Target: guanine nucleotide exchange factor MSS4 homolog, from Mandibulata.

Target sequence: MDINNTSIPESDNDEGLIKNGRNALIVRCQRCQSSIIRPGKAVYVLKQHFLPYMKPKTDSNDPAGGEVIPKFWQVDDIYEFENVGFSNTVGSTKYLTCADCEIGPIGIHDTSSKISYVALDRVKYQ

Starting antibody Fv, numbered sequentially along its heavy (H:) and light (L:) chains: VH: QVQLVQSGAEVKKPGASVKVSCKASGYDFTFNMFHWVRQAPGQGLEWMGRINAKRGKTKYAPRLQDRVTMTRDTSTSTVYMELSSLRSEDTAVYYCARQNKFSLEFELYWGQGTTVTVSS VL: DVVMTQSPLSLPVTLGQPASISCKSSQLIVWFGLFSKLNWFQQRPGQSPRRLIYEASNRASGVPDRFSGSGSGTDFTLKISRVEAEDVGVYYCMQTFDFPLTFGQGTRLEIK

Predicted structure:
Amino acid sequence: MDINNTSIPESDNDEGLIKNGRNALIVRCQRCQSSIIRPGKAVYVLKQHFLPYMKPKTDSNDPAGGEVIPKFWQVDDIYEFENVGFSNTVGSTKYLTCADCEIGPIGIHDTSSKISYVALDRVKYQ
Amino acid sequence: QVQLVQSGAEVKKPGASVKVSCKASGYDFTFNMFHWVRQAPGQGLEWMGRINAKRGKTKYAPRLQDRVTMTRDTSTSTVYMELSSLRSEDTAVYYCARQNKFSLEFELYWGQGTTVTVSS
Amino acid sequence: DVVMTQSPLSLPVTLGQPASISCKSSQLIVWFGLFSKLNWFQQRPGQSPRRLIYEASNRASGVPDRFSGSGSGTDFTLKISRVEAEDVGVYYCMQTFDFPLTFGQGTRLEIK
């Protein structure tokens, strides 16, 4: 039984973003609007992960803290990304950024599973 | 082994333009940022700019931005750097270098270089 | 622009002895407070540059373990524990934190 099909989703801020469990819209960089994920290429998942606050690279010298992020676009194959950059490894993960303007982190990449997660609230949709 | 093959040496007069090509393996071409770096005789390395092969989006060094143009042709897996209004100070070896956007470690793989000589 | 300053600019070394090259940046180049955007390249005579070290301290694939990098913030060091004849060449640090990307002036390593 698919419990996700029988529950009311927590999606009032997510209205129109999810179709059949996948991103309905192009996922874009909040700063430069570069396409990151084409429609249908990512799976909506609930996942708890700490991320530093999102900043342009040149503003990121000082640690500014961060927050636990609960909602992600899961991408199983990094070659499905239109435009993404990677940090070096922190423990077993890497941070994701926009490759063009380098704002981030917008998500994480798990180096053991090779699965990537882009935070819903760190990207835009158009 | 990935190979970048650059166009041959050029001799130019001051005021002319030069366009250097850099052909890469085709199956991963759009996964790369391509950088151009030059080296004057006996001198160090100077970054000129980069191009996103998939998107065509460029970023140029400010001191060259009025004279440099970088383009790519995805059908031939080739990037180009054009430098106009050449001066004798532009005499250098010009390198293309690729950076795979999806590599888990930093990889900047360099072409063999193209010598451009600017003399009267 | 971020200015990268290397010292020494010329480094004669006795074969088998250690070598050390300093690179200083004119500003912090630390992404997310964690990742030093500092790389090292080696250019042997007559050759294209090749990668040695990325993010200050990580050896690139295929680089001998006698090469090591260290440092943080603005001060970085490349070390060769035992210099071999094949190590002759010019060594460059490069920052990738802010545009334009910039290199140090280079350090010429020679066997004396």
């Amino acid at each position: 039984m698919d419990i996700n099909n029988t529950s009311i989703p927590e999606s009032d801020n997510d209205e129109g973003l999810i179709k059949n469990g996948r991103n309905a819209l192009i996922v874009r960089c909040q700063r430069c609007q570069s396409s990151i994920i084409r429609p249908g290429k990512a799976v909506y998942v609930l996942k708890q992960h700490f991320l530093p606050y999102m900043k342009p690279k040149t503003d990121s010298n000082d640690p500014a803290g961060g927050e636990v992020i609960p909602k992600f676009w899961q991408v199983d194959d990094i070659y499905e990304f239109e435009n993404v950059g990677f940090s070096n490894t922190v423990g077993s993960t890497k941070y994701l950024t926009c490759a063009d303007c380098e704002i981030g982190p917008i998500g994480i990449h798990d180096t053991s599973s090779k699965i990537s997660y882009v935070a819903l609230d760190r990207v835009k949709y158009q | 082994q990935v190979q970048l093959v650059q166009s041959g040496a050029e001799v130019k007069k001051p005021g002319a333009s030069v366009k250097v090509s850099c052909k890469a393996s085709g199956y991963d071409f759009t996964f790369n940022m391509f950088h151009w770096v030059r080296q004057a005789p006996g001198q160090g390395l100077e970054w000129m700019g980069r191009i996103n092969a998939k998107r065509g989006k460029t970023k140029y060094a400010p001191r060259l931005q009025d004279r440099v143009t970088m383009t790519r042709d995805t059908s031939t897996s080739t990037v180009y750097m054009e430098l106009s209004s050449l001066r004798s100070e532009d005499t250098a070896v010009y390198y293309c270098a690729r950076q795979n956007k999806f590599s888990l470690e930093f990889e900047l793989y360099w072409g063999q270089g193209t010598t451009v000589t600017v003399s009267s | 622009d971020v200015v990268m300053t290397q010292s020494p600019l010329s480094l004669p070394v006795t074969l088998g002895q250690p070598a050390s090259i300093s690179c200083k940046s004119s500003q912090l180049i630390v992404w997310f407070g964690l990742f030093s955007k500092l790389n090292w390249f080696q250019q042997r005579p007559g050759q294209s540059p090749r990668r040695l070290i990325y993010e200050a301290s990580n050896r690139a694939s295929g680089v001998p373990d006698r090469f090591s990098g260290s440092g943080s913030g603005t001060d970085f060091t490349l070390k060769i524990s035992r210099v071999e004849a094949e190590d002759v060449g010019v060594y460059y640090c490069m920052q990738t934190f802010d545009f334009p990307l910039t290199f140090g002036q280079g350090t010429r390593l020679e066997i004396k």

The structures and binding effects described here, however plausible, were computed and not measured.

## Variant 1: H:F31R

H:F31, in CDR-H1, rested against target Y79. With arginine there, predicted affinity was essentially unchanged, and the starting design remained the baseline. Arginine also lay against Y79, suggesting that this contact did not require an aromatic ring.

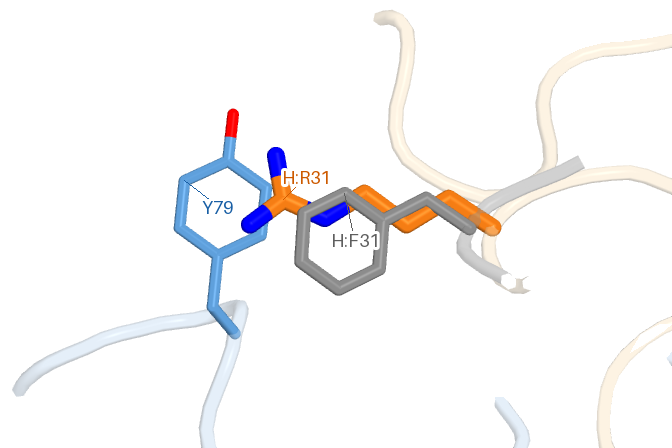
H:F31R beside target Y79, with the old side chain in gray, the new one in orange and the target in blue. Throughout, dashed lines are the polar contacts of just the one model drawn; the text goes by what most predictions agree on, which may be fewer bonds.

## Variant 2: L:F32T

L:F32, in CDR-L1, sat among target Y95, T97, G104 and P105, while its backbone hydrogen-bonded to target S60. The threonine variant was predicted to bind more weakly and was dropped. Threonine lost those contacts and only grazed target P56 and P63, and the binder shifted on the target. It was probably too small to replace the ring as an anchor.

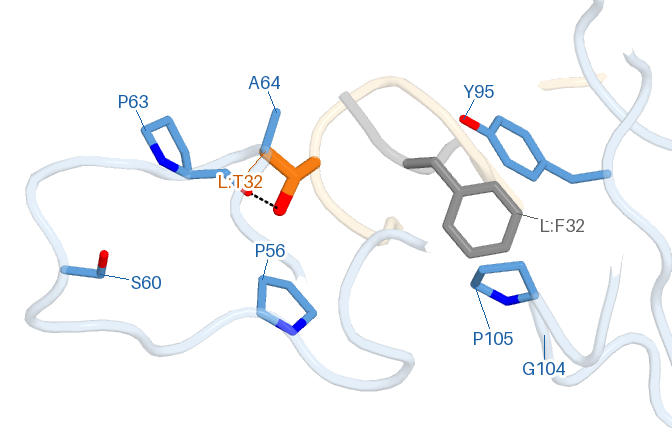
L:F32T with target S60, Y95, G104, P105 and nearby residues.

## Variant 3: L:K37Q

L:K37, in CDR-L1, had no lasting contact with the target. Predicted affinity increased with glutamine, and this variant became the baseline. L:Q37 lay against target K57 and hydrogen-bonded to it. The likely benefit was that a neutral, polar partner replaced a positive charge near the target's lysine.

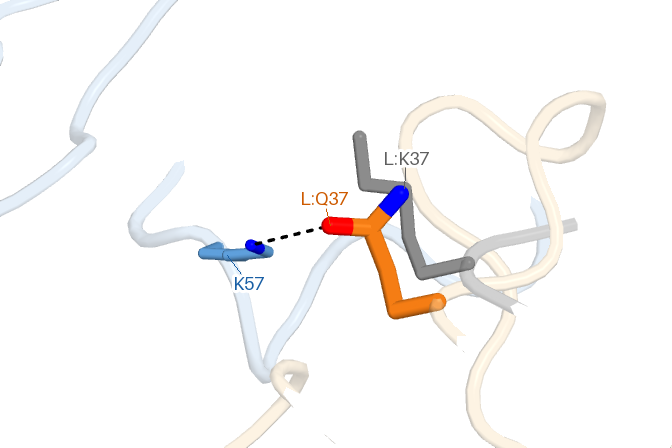
L:K37Q beside target K57.

## Variant 4: L:L101R

L:L101, in CDR-L3, did not consistently reach the target. The arginine variant was expected to be a stronger binder, so the swap joined L:K37Q in the baseline. Arginine formed a salt bridge with target E102, which apparently outweighed the cost of approaching the positively charged target K57.

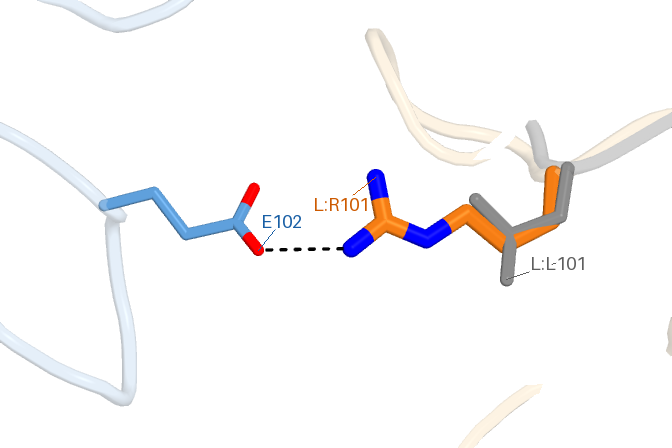
L:L101R beside target E102.

## Variant 5: L:E55R

L:E55, in CDR-L2, hydrogen-bonded to target N88. By the model, arginine made the design less likely to bind, and glutamate stayed. Arginine still touched N88, but the hydrogen bond was gone, as was the contact between L:W31 and target S87. N88 may have needed an acceptor here, which an arginine side chain cannot supply.

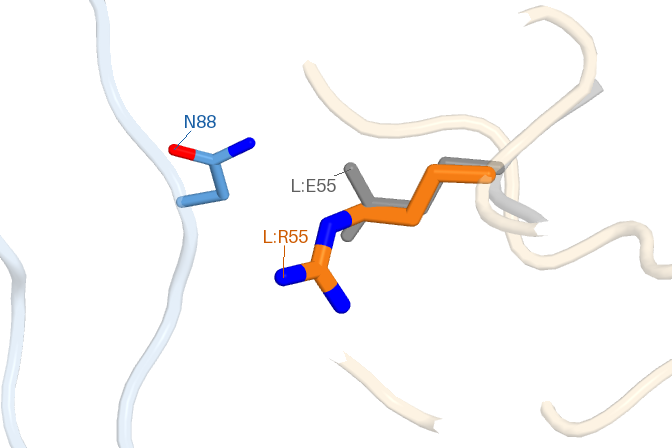
L:E55R beside target N88.

## Variant 6: L:I29S

L:I29, in CDR-L1, only brushed target N61. Swapping in serine decreased predicted affinity, so the baseline held. Serine brushed N61 too, leaving the direct contacts unable to explain the result. Nearby L:W31 lost its contact with target S87, and one possibility is that isoleucine had helped support the loop's shape.

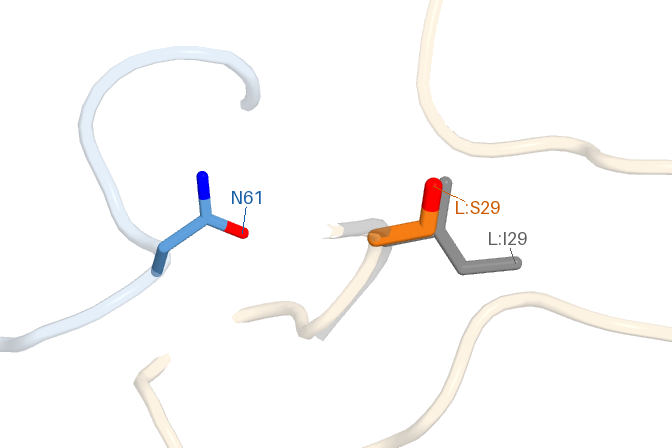
L:I29S near target N61.

## Variant 7: H:L104Q

H:L104, in CDR-H3, leaned on target K94 in the baseline. The glutamine variant was predicted to bind about as tightly and was not carried forward. Glutamine gave up the K94 contact and only skimmed target F86, which suggests that leucine's contact contributed little.

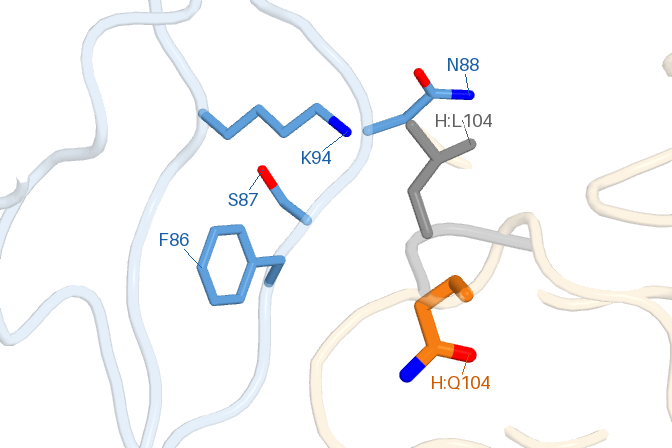
H:L104Q with target F86, S87, N88 and K94.

## Variant 8: L:G33F

The backbone of L:G33, in CDR-L1, hydrogen-bonded to that of target S60. Phenylalanine was expected to give a weaker binder, and glycine was retained. The ring reached target A64, but both this position and L:F32 lost their bonds to the S60 backbone. Glycine's small size and flexibility probably allowed the two loops to pair closely.

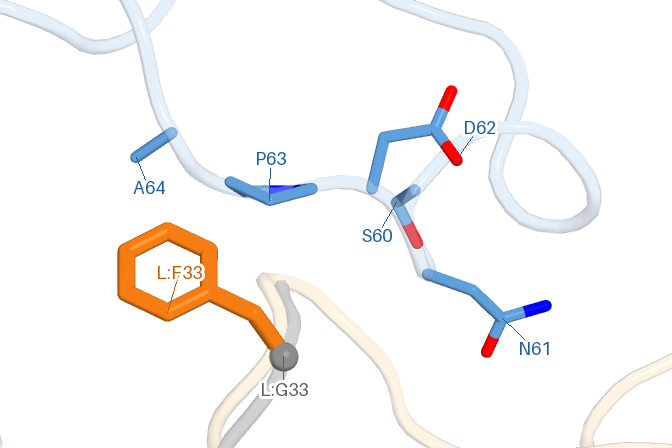
L:G33F along the target loop from S60 to A64.

## Variant 9: H:F102I

H:F102, in CDR-H3, nestled among target I78, Y79, V84 and F86. Predicted affinity decreased with isoleucine, and the swap was set aside. Isoleucine kept I78 and Y79 but lost V84 and F86. Being hydrophobic was apparently not enough, as spanning this patch seemed to take the ring's breadth.

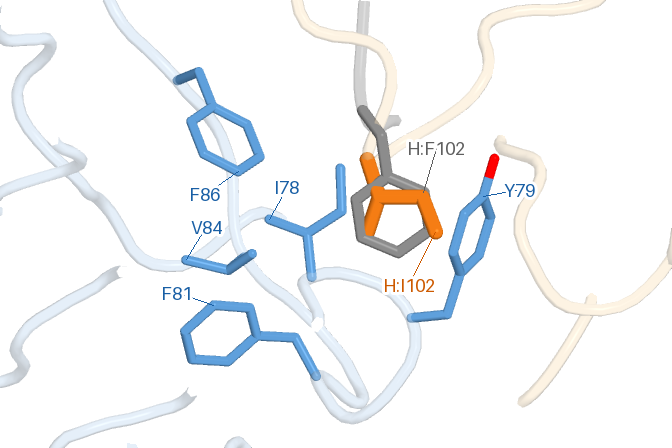
H:F102I with target I78, Y79, F81, V84 and F86.

## Variant 10: L:I29Q

L:I29, with its glancing contact to target N61, was next swapped for glutamine. This variant was predicted to bind more weakly, leaving the baseline unchanged. Glutamine found no stable partner on the target. Its neighbors also let go of N61, with L:L28 losing its contact and L:V30 its backbone hydrogen bond. Together with the serine result, this suggested that a hydrophobic residue here positioned the rest of CDR-L1.

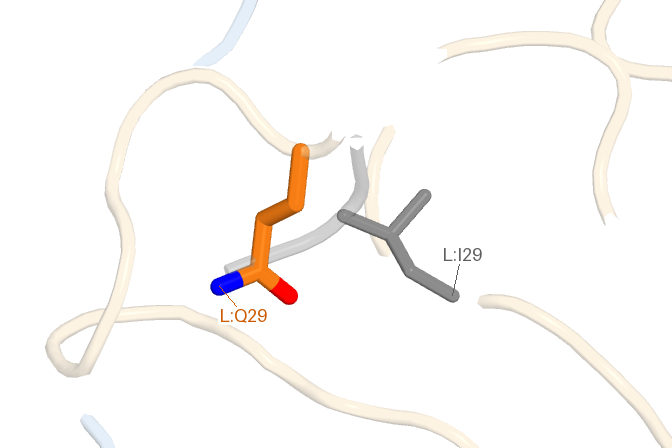
L:I29Q with the old binder laid onto the new pose and no target residue close enough to draw.

## Variant 11: H:K101M

H:K101, in CDR-H3, lightly touched target E82, V84, G85, F86 and A99. By the model, the methionine variant was about equally likely to bind, and lysine stayed. Methionine made similarly faint contact with V84, F86 and A99. The positive charge therefore seemed to offer little net benefit, despite the acidic E82 nearby.

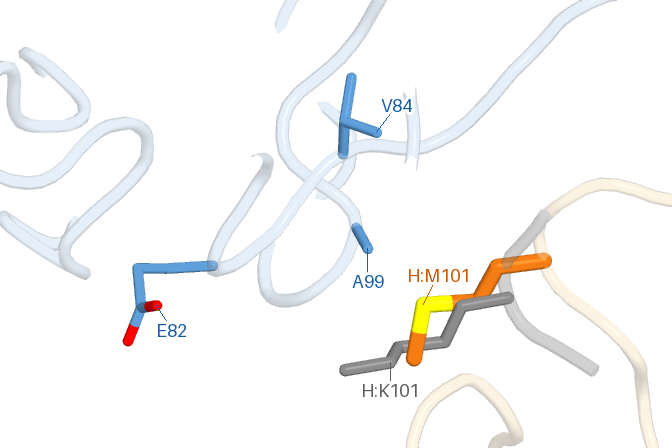
H:K101M with target E82, V84 and A99.

## Variant 12: L:R101G

L:R101, introduced in variant 4, formed a salt bridge with target E102 and lay close to target K57. With glycine, predicted affinity decreased sharply, so arginine was kept. Glycine made no persistent target contact, and elsewhere H:K57 lost a hydrogen bond to target S34. The missing salt bridge was the likeliest cause, though removing the whole side chain may also have loosened CDR-L3.

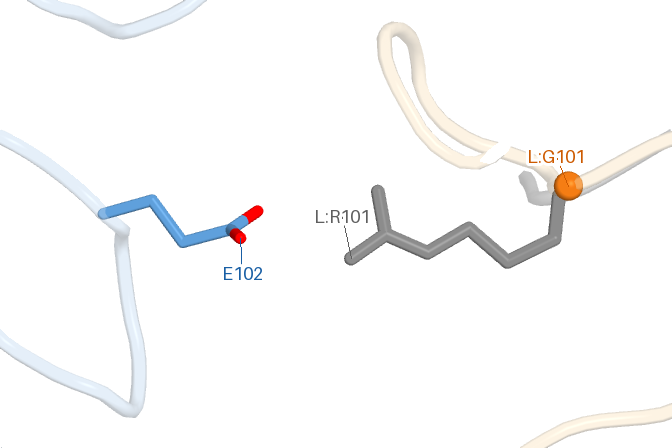
L:R101G beside target E102.

## Variant 13: H:R55N

In the baseline, H:R55 of CDR-H2 made only marginal contact with target S34, S35, E82 and D100. The asparagine variant was predicted to bind more tightly and became the new baseline. H:N55 hydrogen-bonded to D100. CDR-H3 also gained contacts, with H:K101 meeting target A99, H:F102 target F81 and H:L104 target F86. A short polar side chain probably fitted beside D100 better than the long arginine and may have let the heavy chain settle closer.

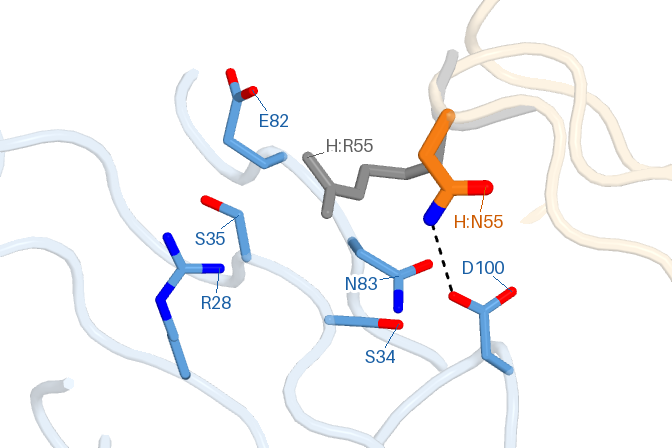
H:R55N with target S34, S35, E82, D100 and nearby residues.

## Variant 14: L:Q37E

L:Q37, introduced in variant 3, touched target K57 and hydrogen-bonded to it. Glutamate left predicted affinity about level, so glutamine remained. L:E37 kept the contact and formed a salt bridge with K57. The added attraction may have been offset by the cost of drawing a charged group out of water.

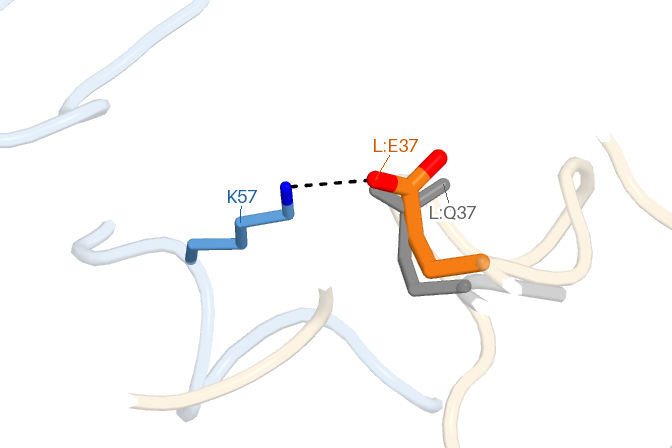
L:Q37E beside target K57.

## Final design

The best design was variant 13, carrying L:K37Q + L:L101R + H:R55N. It was predicted to bind far more tightly than the start, and its interface was modelled with confidence.

Final sequence: VH: QVQLVQSGAEVKKPGASVKVSCKASGYDFTFNMFHWVRQAPGQGLEWMGRINAKNGKTKYAPRLQDRVTMTRDTSTSTVYMELSSLRSEDTAVYYCARQNKFSLEFELYWGQGTTVTVSS VL: DVVMTQSPLSLPVTLGQPASISCKSSQLIVWFGLFSQLNWFQQRPGQSPRRLIYEASNRASGVPDRFSGSGSGTDFTLKISRVEAEDVGVYYCMQTFDFPRTFGQGTRLEIK

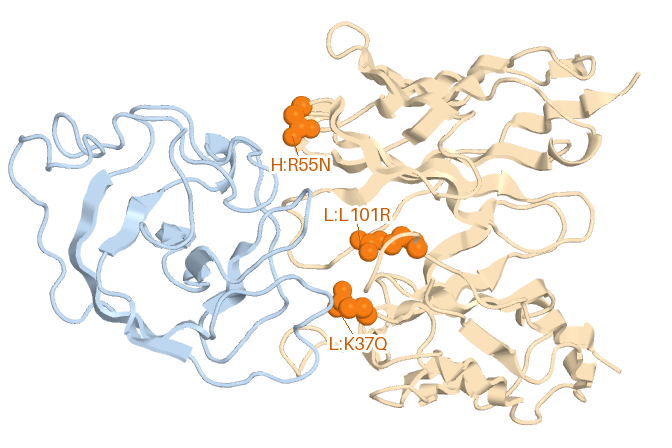
The whole final complex, with the target in pale blue, the binder in pale orange and the side chains that differ from the start as orange spheres.

## What the predictions favored

The predictions favored aromatic anchors at L:F32, against target Y95, T97, G104 and P105, and at H:F102, against target Y79, F81, V84 and F86. Around them, they favored well-matched polar partners: arginine at L:101 for target E102, glutamine or glutamate at L:37 for target K57, asparagine at H:55 for target D100, and glutamate at L:55 for target N88. CDR-L1 also fared best with glycine at L:33 and isoleucine at L:29, both probably serving the loop's shape.

By the model, the choices to avoid were smaller, nonaromatic residues at the anchors, positive charge at L:37 or L:55, bulk at L:33, polar residues at L:29 and, above all, glycine at L:101. H:F31, H:K101 and H:L104 looked more permissive, although each was tested with only one swap.